Engineer: The target is tRNA-intron lyase from Candidatus Bathyarchaeota archaeon, possibly a single domain of it.

Target sequence: MDMLEVKGVLEEGAVLIQSLEDAEPLLQGGYGTRRDEGEGSVLAPWEALYLLVENRLKVFDVATGEDLDFQFLLNKFRGVDPEIWTRYLIYRDLRKRGYVVRDGMGLGIDFRLYARGTYGEKAAKYIVYAVCEGTPIPVQKLQEALHVALNVKKRLIVAVMDRRGEIVYYSLGTFN

Starting binder: MTDEEMDARHEAADAANAPLIREMGWRPDTPEDRAETRRENEAIGDKYGIDVEITPEGKVLIRRR

Predicted starting complex, target first:
Amino acid sequence: MDMLEVKGVLEEGAVLIQSLEDAEPLLQGGYGTRRDEGEGSVLAPWEALYLLVENRLKVFDVATGEDLDFQFLLNKFRGVDPEIWTRYLIYRDLRKRGYVVRDGMGLGIDFRLYARGTYGEKAAKYIVYAVCEGTPIPVQKLQEALHVALNVKKRLIVAVMDRRGEIVYYSLGTFN
Amino acid sequence: MTDEEMDARHEAADAANAPLIREMGWRPDTPEDRAETRRENEAIGDKYGIDVEITPEGKVLIRRR
């Protein structure tokens, strides 16, 4: 069964769902963040790309009304986030595994990850640090991510994308 | 690095991370699972007219067709 396609608009580099009625089903699935001002929600770049590929979102330029495709959005997002492809692929993989994935909590944190079936009832159990294999990672940045995880009592997962776009997950810390 | 070497590293990583895999309820990816992931990534490029290359240094190059 195909999901209903929601309309989004690109405004000032962000994808917005302008109608609360349209935004609510996505918010219930953990897509987007309710706006502080105005109606509707804001989608993270990887959320917008994911929903667009799944035929659950169509994005238009707010000023011209032009239909914006994946290539255009990807290029736009790359302008401010050189790592958008890596984040997108890791986000997609976690979503396809059935997890609700939210944006991170601080320095060195890419995602919060909820145990299956817990979104809306429990806090996220994991934080995810996303990297591409071969990229130099400052030891300090990894230490900061681990420190954040320990302080908020969450497990740290490091997701590593290889040259083929395949993803391997590592845990840091104990699993008891 | 060859595909065989990358597959071996993936399998070693899955073995080393068995507790995580067990906690999450995942099964280790098979070579066919990994090949399907590669095909899905390529299908995005084909559908939207982009080429994505990941260099050995980890840089992601995205080009229009």
């Amino acid at each position: 069964m195909d999901m209903l396609e929601v309309k989004g608009v690109l405004e000032e580099g962000a994808v917005l769902i302008q109608s609360l009625e349209d935004a609510e089903p996505l918010l219930q699935g953990g897509y987007g963040t309710r706006r502080d001002e105005g109606e509707g929600s804001v989608l993270a770049p990887w959320e917008a790309l994911y929903l667009l590929v799944e035929n659950r979102l169509k994005v238009f330029d707010v000023a011209t009304g032009e239909d914006l495709d994946f290539q255009f959005l990807l290029n736009k997002f790359r302008g401010v986030d050189p790592e958008i492809w890596t984040r997108y692929l890791i986000y997609r993989d976690l979503r396809k595994r059935g997890y609700v994935v939210r944006d991170g909590m601080g320095l060195g944190i890419d995602f919060r990850l909820y145990a299956r079936g817990t979104y809306g009832e429990k806090a996220a159990k994991y934080i995810v640090y996303a990297v591409c294999e071969g990229t130099p990672i400052p030891v300090q940045k990894l230490q900061e991510a681990l420190h954040v995880a320990l302080n908020v009592k969450k497990r740290l997962i490091v997701a590593v994308m290889d040259r083929r776009g395949e993803i391997v997950y590592y845990s840091l810390g104990t699993f008891n | 690095m060859t595909d065989e070497e990358m597959d071996a590293r993936h399998e070693a990583a899955d073995a080393a991370n068995a507790p995580l895999i067990r906690e999450m309820g995942w099964r280790p990816d098979t070579p066919e699972d990994r090949a399907e992931t590669r095909r899905e990534n390529e299908a995005i490029g084909d559908k939207y007219g982009i080429d994505v290359e990941i260099t050995p240094e980890g840089k992601v190059l995205i080009r229009r067709r």

Analyst: Every structure and binding effect here comes from computation rather than measurement.

Engineer: What does I54L+E57D do to the binder?

Analyst: Predicted affinity decreases, so the starting design remains the running best. Binder loop residue Ile54 rests against target Met161 and Arg163, while Glu57 shares a backbone hydrogen bond with target Thr135. Both changes are conservative, yet the variant has no reliable modelled placement, so contacts cannot explain the loss.

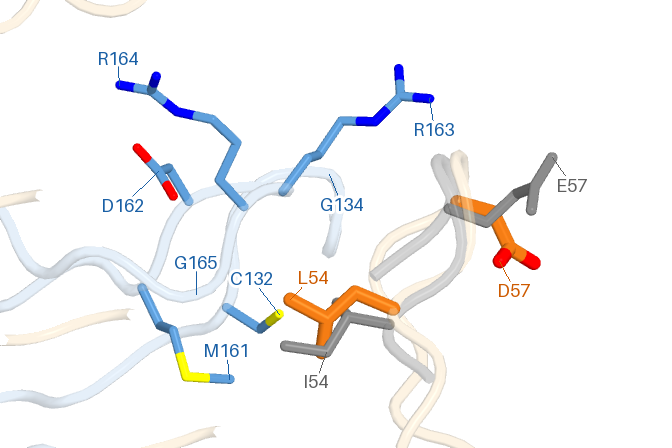
I54L+E57D near target Met161 and Arg163, with old side chains gray, new ones orange and target residues blue. Throughout, dashed lines are the polar contacts of just the one model drawn; some don't hold up in repeat predictions, and the text doesn't count them.

Engineer: How about D3E+E23N+G58L+I62G?

Analyst: It is far inferior by the score and is discarded. In the binder's first helix, Asp3 pairs with target Arg164, and Glu23 with target Lys125 and Arg155. In the loop, Gly58 hydrogen-bonds to target Thr135, and Ile62 covers target Leu74 and Arg78. Removing charge and hydrophobic bulk could both hurt, but no dependable complex emerges to show which matters.

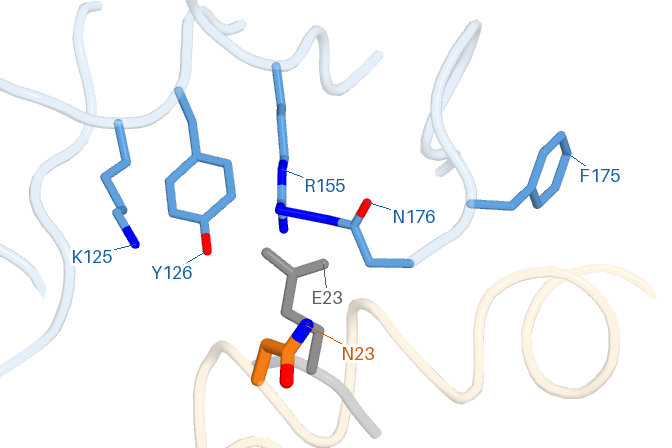
E23N beside target Lys125, Tyr126 and Arg155.

Engineer: And I44L+R63L?

Analyst: This pair is predicted to be beneficial and becomes the running best. In the binder's second helix, Ile44 touches target Phe70 and Tyr88, whereas Leu44 reaches Val53, Trp85, Tyr88 and Arg92. Binder Arg63 has no stable partner, but Leu63 lies against target Gln71, Asn75 and Arg78. Better nonpolar coverage may be the reason, though the binder also repositions and neither change is isolated.

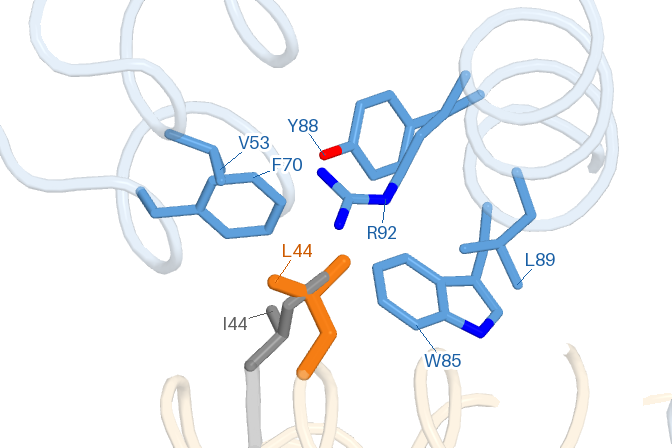
I44L among target Val53, Phe70, Trp85 and Tyr88.

Engineer: What happens with V52R?

Analyst: Predicted affinity increases, and the change is kept. Binder loop residue Val52 only grazes target Trp85, while Arg52 settles against it. A long, positively charged side chain can suit an aromatic face, which may explain the gain, although contacts elsewhere also rearrange.

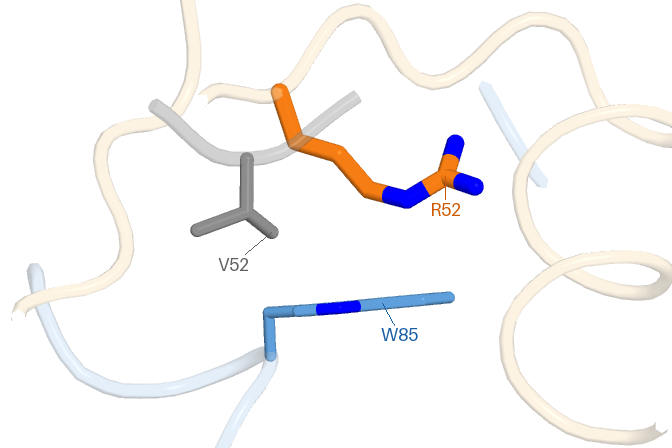
V52R next to target Trp85.

Engineer: Where does M6F+K59Q land?

Analyst: It is superior by the score, so both changes carry forward. In the binder's first helix, Met6 lies along target Arg163 and Arg164, and the broader Phe6 ring also covers Asp162. Binder loop residue Lys59 touches target Gly134, whereas Gln59 hydrogen-bonds to Thr86 and meets Cys132. Either change could supply the benefit.

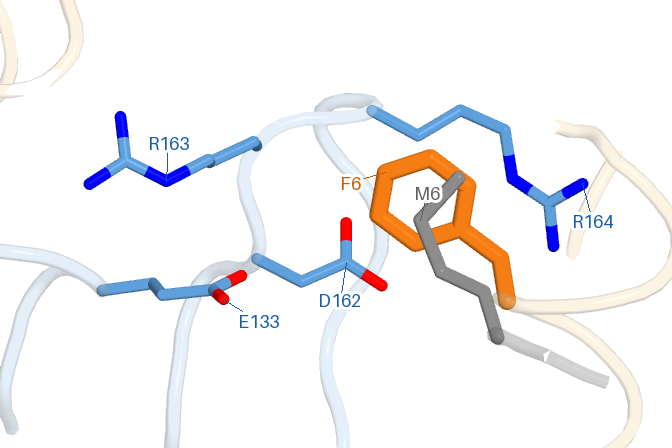
M6F with target Asp162, Arg163 and Arg164.

Engineer: What is the result of I21F+D29N?

Analyst: Predicted affinity decreases sharply, and the running best stands. Binder Ile21, in the first helix, has no lasting target contact, while Phe21 reaches target Tyr169. Binder loop residue Asp29 forms a salt bridge with target Arg97, which neutral Asn29 hardly reaches. Nearby, binder Glu23 loses its hydrogen bond to target Tyr126. The lost bridge or disruption by the larger ring could be responsible.

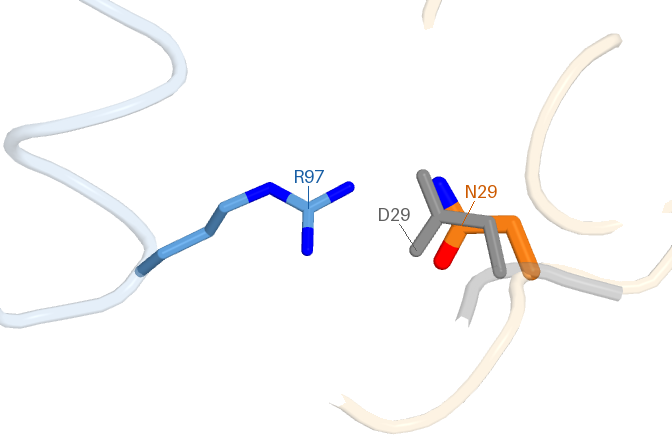
D29N beside target Arg97.

Engineer: Then what about H10N+N17L+W26F+D29N?

Analyst: The combination is predicted to be beneficial and takes over as the running best. In the binder's first helix, His10 hydrogen-bonds to target Asp162, and Asn10 bonds to Glu166 as well. Binder Leu17 replaces Asn17's hydrogen bonds to the backbone of target Tyr169 and Ser171 with nonpolar contact.

In the binder's loop, Trp26 touches target Leu94, Arg97, Tyr99 and Tyr169, whereas the smaller Phe26 sits against Gly98, Tyr99 and Arg116. Binder Asn29 now hydrogen-bonds to target Arg97, so that salt bridge appears dispensable in this setting. No single change can take the credit.

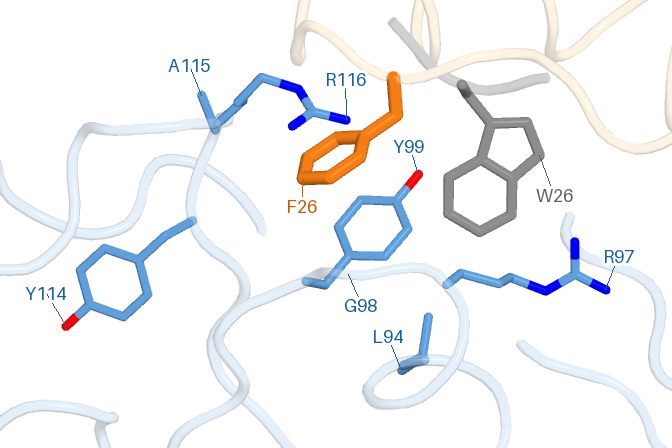
W26F among target Arg97, Gly98, Tyr99 and Arg116.

Engineer: How does R9Y+R52N compare?

Analyst: By the score it is far inferior, and it is dropped. Binder Arg9, in the first helix, forms a salt bridge with target Glu133, while Tyr9 finds no consistent partner. Binder Asn52 still touches target Trp85. The binder moves, and its Asp3 separates from target Arg164. Losing the Arg9 charge pair may loosen this end of the helix, but Asn52 could contribute.

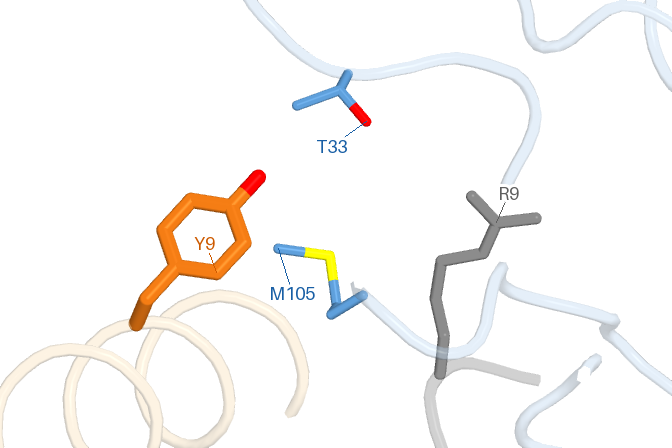
R9Y with target Thr33 and Met105, the old binder overlaid on the new pose.

Engineer: And R9M+L20N?

Analyst: This is predicted to be strongly deleterious, leaving the running best unchanged. Binder Met9 cannot make the salt bridge to target Glu133. Further along the helix, binder Leu20 nestles against target Tyr126, Arg155 and Ile157, whereas polar Asn20 holds no regular contact. The binder again changes position, plausibly because both an ionic and a hydrophobic anchor are gone.

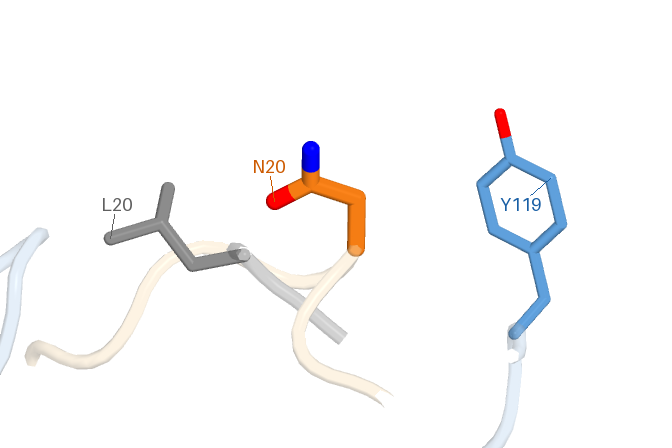
L20N near target Tyr119, with the old binder superimposed on the new pose.

Engineer: What does L17P do alone?

Analyst: Predicted affinity decreases, so leucine stays. Binder Leu17 leans on target Tyr169 and Ser171, but Pro17 keeps neither contact and the binder shifts. Proline lacks the backbone hydrogen that a helix needs for its bonding, so it probably distorts the first helix as well as giving up surface.

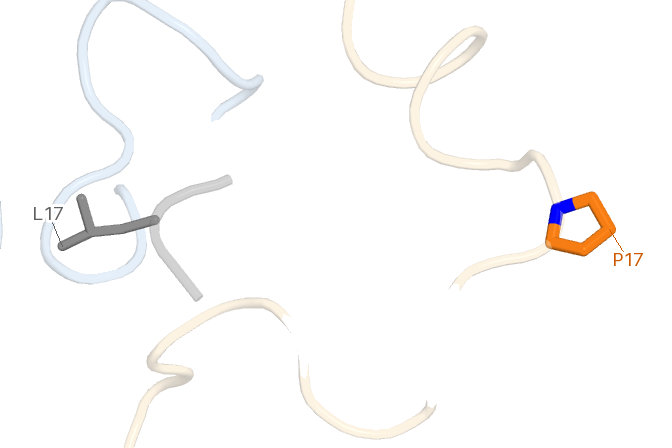
L17P, with the old binder laid over the new pose and no target residue close enough to draw.

Engineer: What about R38Y?

Analyst: The change is far inferior by the score and is not kept. Binder Arg38, in the second helix, hydrogen-bonds to the backbone of target Arg164 and lies along Gly165 and Glu166. Tyr38 keeps touching the latter residues but loses the hydrogen bond, and the binder is displaced. Arginine's reach and bonding seem to outweigh any repulsion from target Arg164.

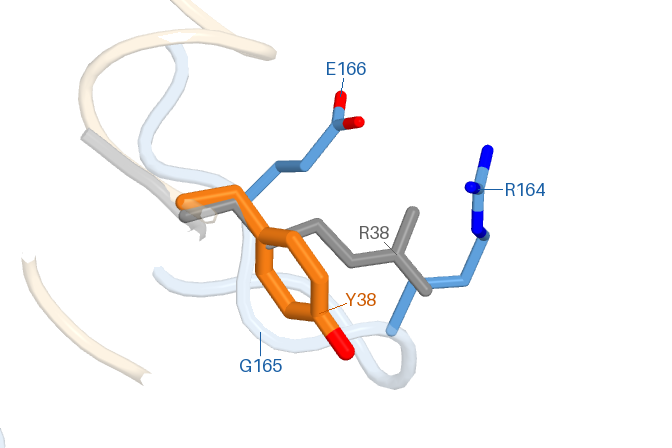
R38Y against target Arg164, Gly165 and Glu166.

Engineer: How does T37L fare?

Analyst: It is predicted to be deleterious, so threonine remains. Binder Thr37, also in the second helix, hydrogen-bonds to target Asp93. Leu37 still touches Asp93 and adds target Ile167, but cannot make that bond. The extra hydrophobic contact apparently fails to compensate for covering a carboxylate without offering it a partner.

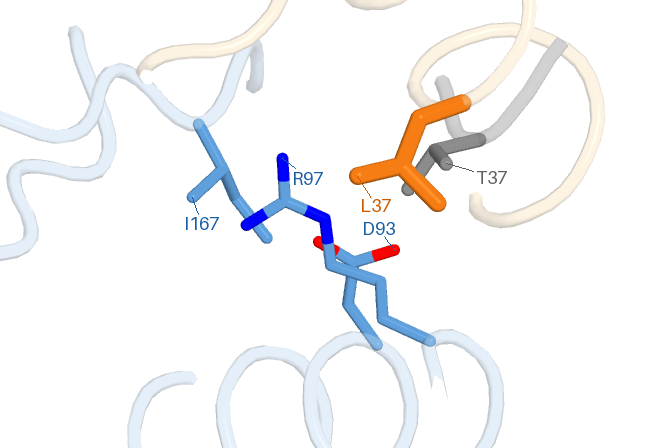
T37L near target Asp93, Arg97 and Ile167.

Engineer: And R9L+I50A?

Analyst: A large decrease in predicted affinity rules the pair out. Binder Leu9 gives up the bridge to target Glu133 and merely brushes Tyr170. Binder loop residue Ile50 fills the space among target Phe70, Gln71, Leu74 and Trp85, while Ala50 reaches only Trp85. Underfilling this largely hydrophobic patch is probably costly, though the effect cannot be separated from the lost charge.

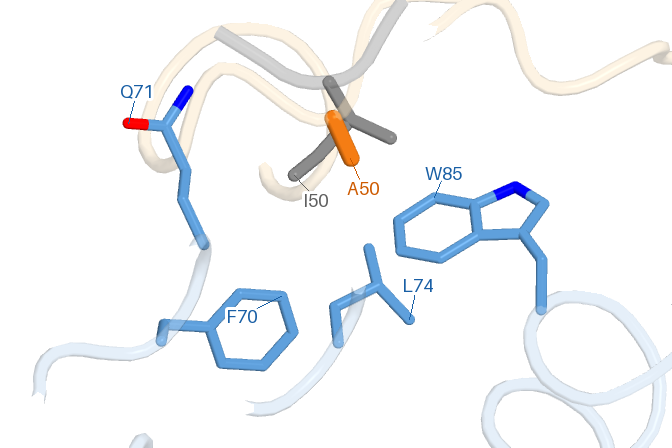
I50A among target Phe70, Gln71, Leu74 and Trp85.

Engineer: What comes of F26L?

Analyst: Leucine is inferior by the score, and Phe26 is retained. Binder Leu26 still meets target Tyr99 and Arg116 but loses Gly98, and neighboring binder Gly25 loses its backbone hydrogen bond to Arg116. A flat ring may fit this surface and position the loop better than a branched chain does.

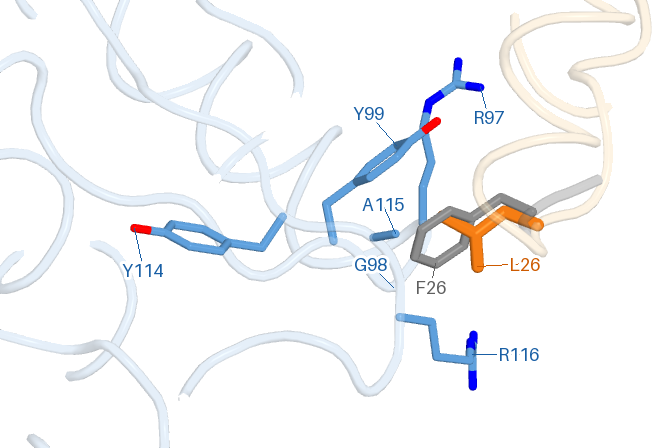
F26L beside target Gly98, Tyr99 and Arg116.

Engineer: What does F6E give?

Analyst: Predicted affinity decreases, so the running best holds. Like Phe6, binder Glu6 lies against target Asp162, Arg163 and Arg164, and it adds salt bridges to the arginines. However, it also brings negative charge close to target Glu133 and Asp162. Repulsion and the cost of shedding water may outweigh the new bridges, making an uncharged ring the better match for this mixed patch.

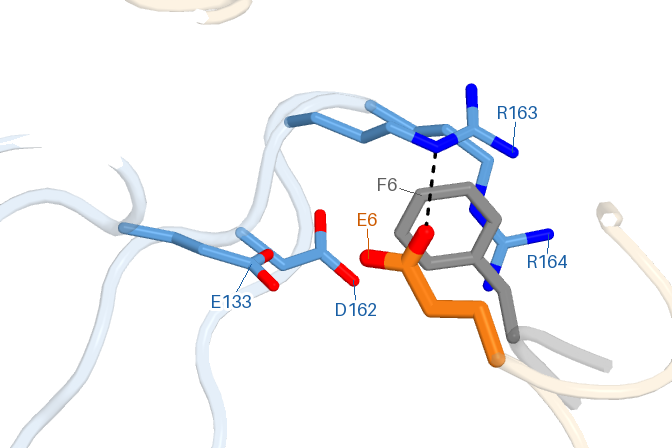
F6E with target Glu133, Asp162, Arg163 and Arg164.

Engineer: And R9K+N10Y+F26Q+T37H?

Analyst: The set is predicted to be strongly deleterious and is rejected. Binder Lys9 keeps a positive charge, but the other changes replace the binder's Asn10 amide at target Asp162 and Glu166, its Phe26 ring at Tyr99, and its Thr37 hydroxyl at Asp93. With no trustworthy placement for the variant, the loss cannot be traced to particular contacts.

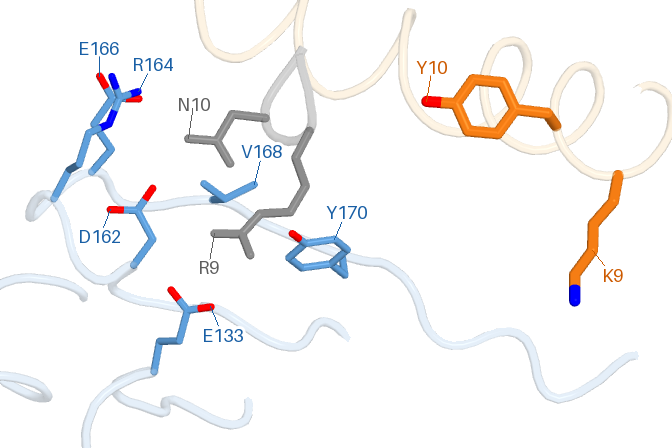
N10Y+R9K near target Glu133, Asp162 and Glu166, with the variant overlaid on the earlier design's pose.

Engineer: Which design is best overall?

Analyst: The one from the seventh step, carrying M6F+H10N+N17L+W26F+D29N+I44L+V52R+K59Q+R63L. It is far superior to the start by the score, and its interface is modelled with confidence.

Its sequence is: MTDEEFDARNEAADAALAPLIREMGFRPNTPEDRAETRRENEALGDKYGIDREITPEGQVLILRR

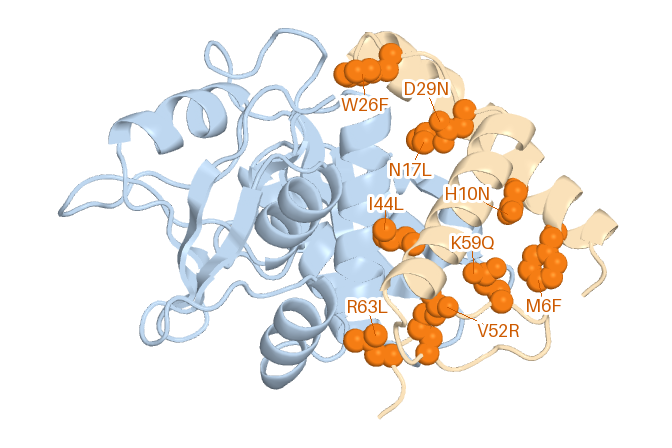
The whole final complex, with the target pale blue, the binder pale orange and side chains that differ from the start as orange spheres.

Engineer: What does this target want from a binder?

Analyst: The predictions favor firm anchors around the target loop containing Arg164. On the binder, that means an uncharged ring at position 6, arginine at 38 to reach the loop's backbone, and acidic residues at 3 and 7 facing Arg164. Binder Asn10 bonds to target Asp162 and Glu166, and binder Arg9 pairs with target Glu133. Every variant replacing Arg9 scores far lower, though always alongside other changes.

They also favor leucines at binder positions 17 and 20 along the target's strands, phenylalanine at 26 against target Tyr99, and a small hydrogen-bond donor at 37 for target Asp93. On the target's helical face, binder Leu44, Tyr48, Ile50 and Leu63 supply nonpolar bulk, with the long Arg52 against target Trp85. Single changes support the choices at binder positions 6, 17, 26, 37, 38 and 52, while the rest depend on combined changes or modelled contacts.

The predictions argue against proline within the first helix, an acid at binder position 6, and shrinking the hydrophobic anchors. They also disfavor trading the hydrogen bonds of binder Thr37 or Arg38 for bulkier or more hydrophobic side chains.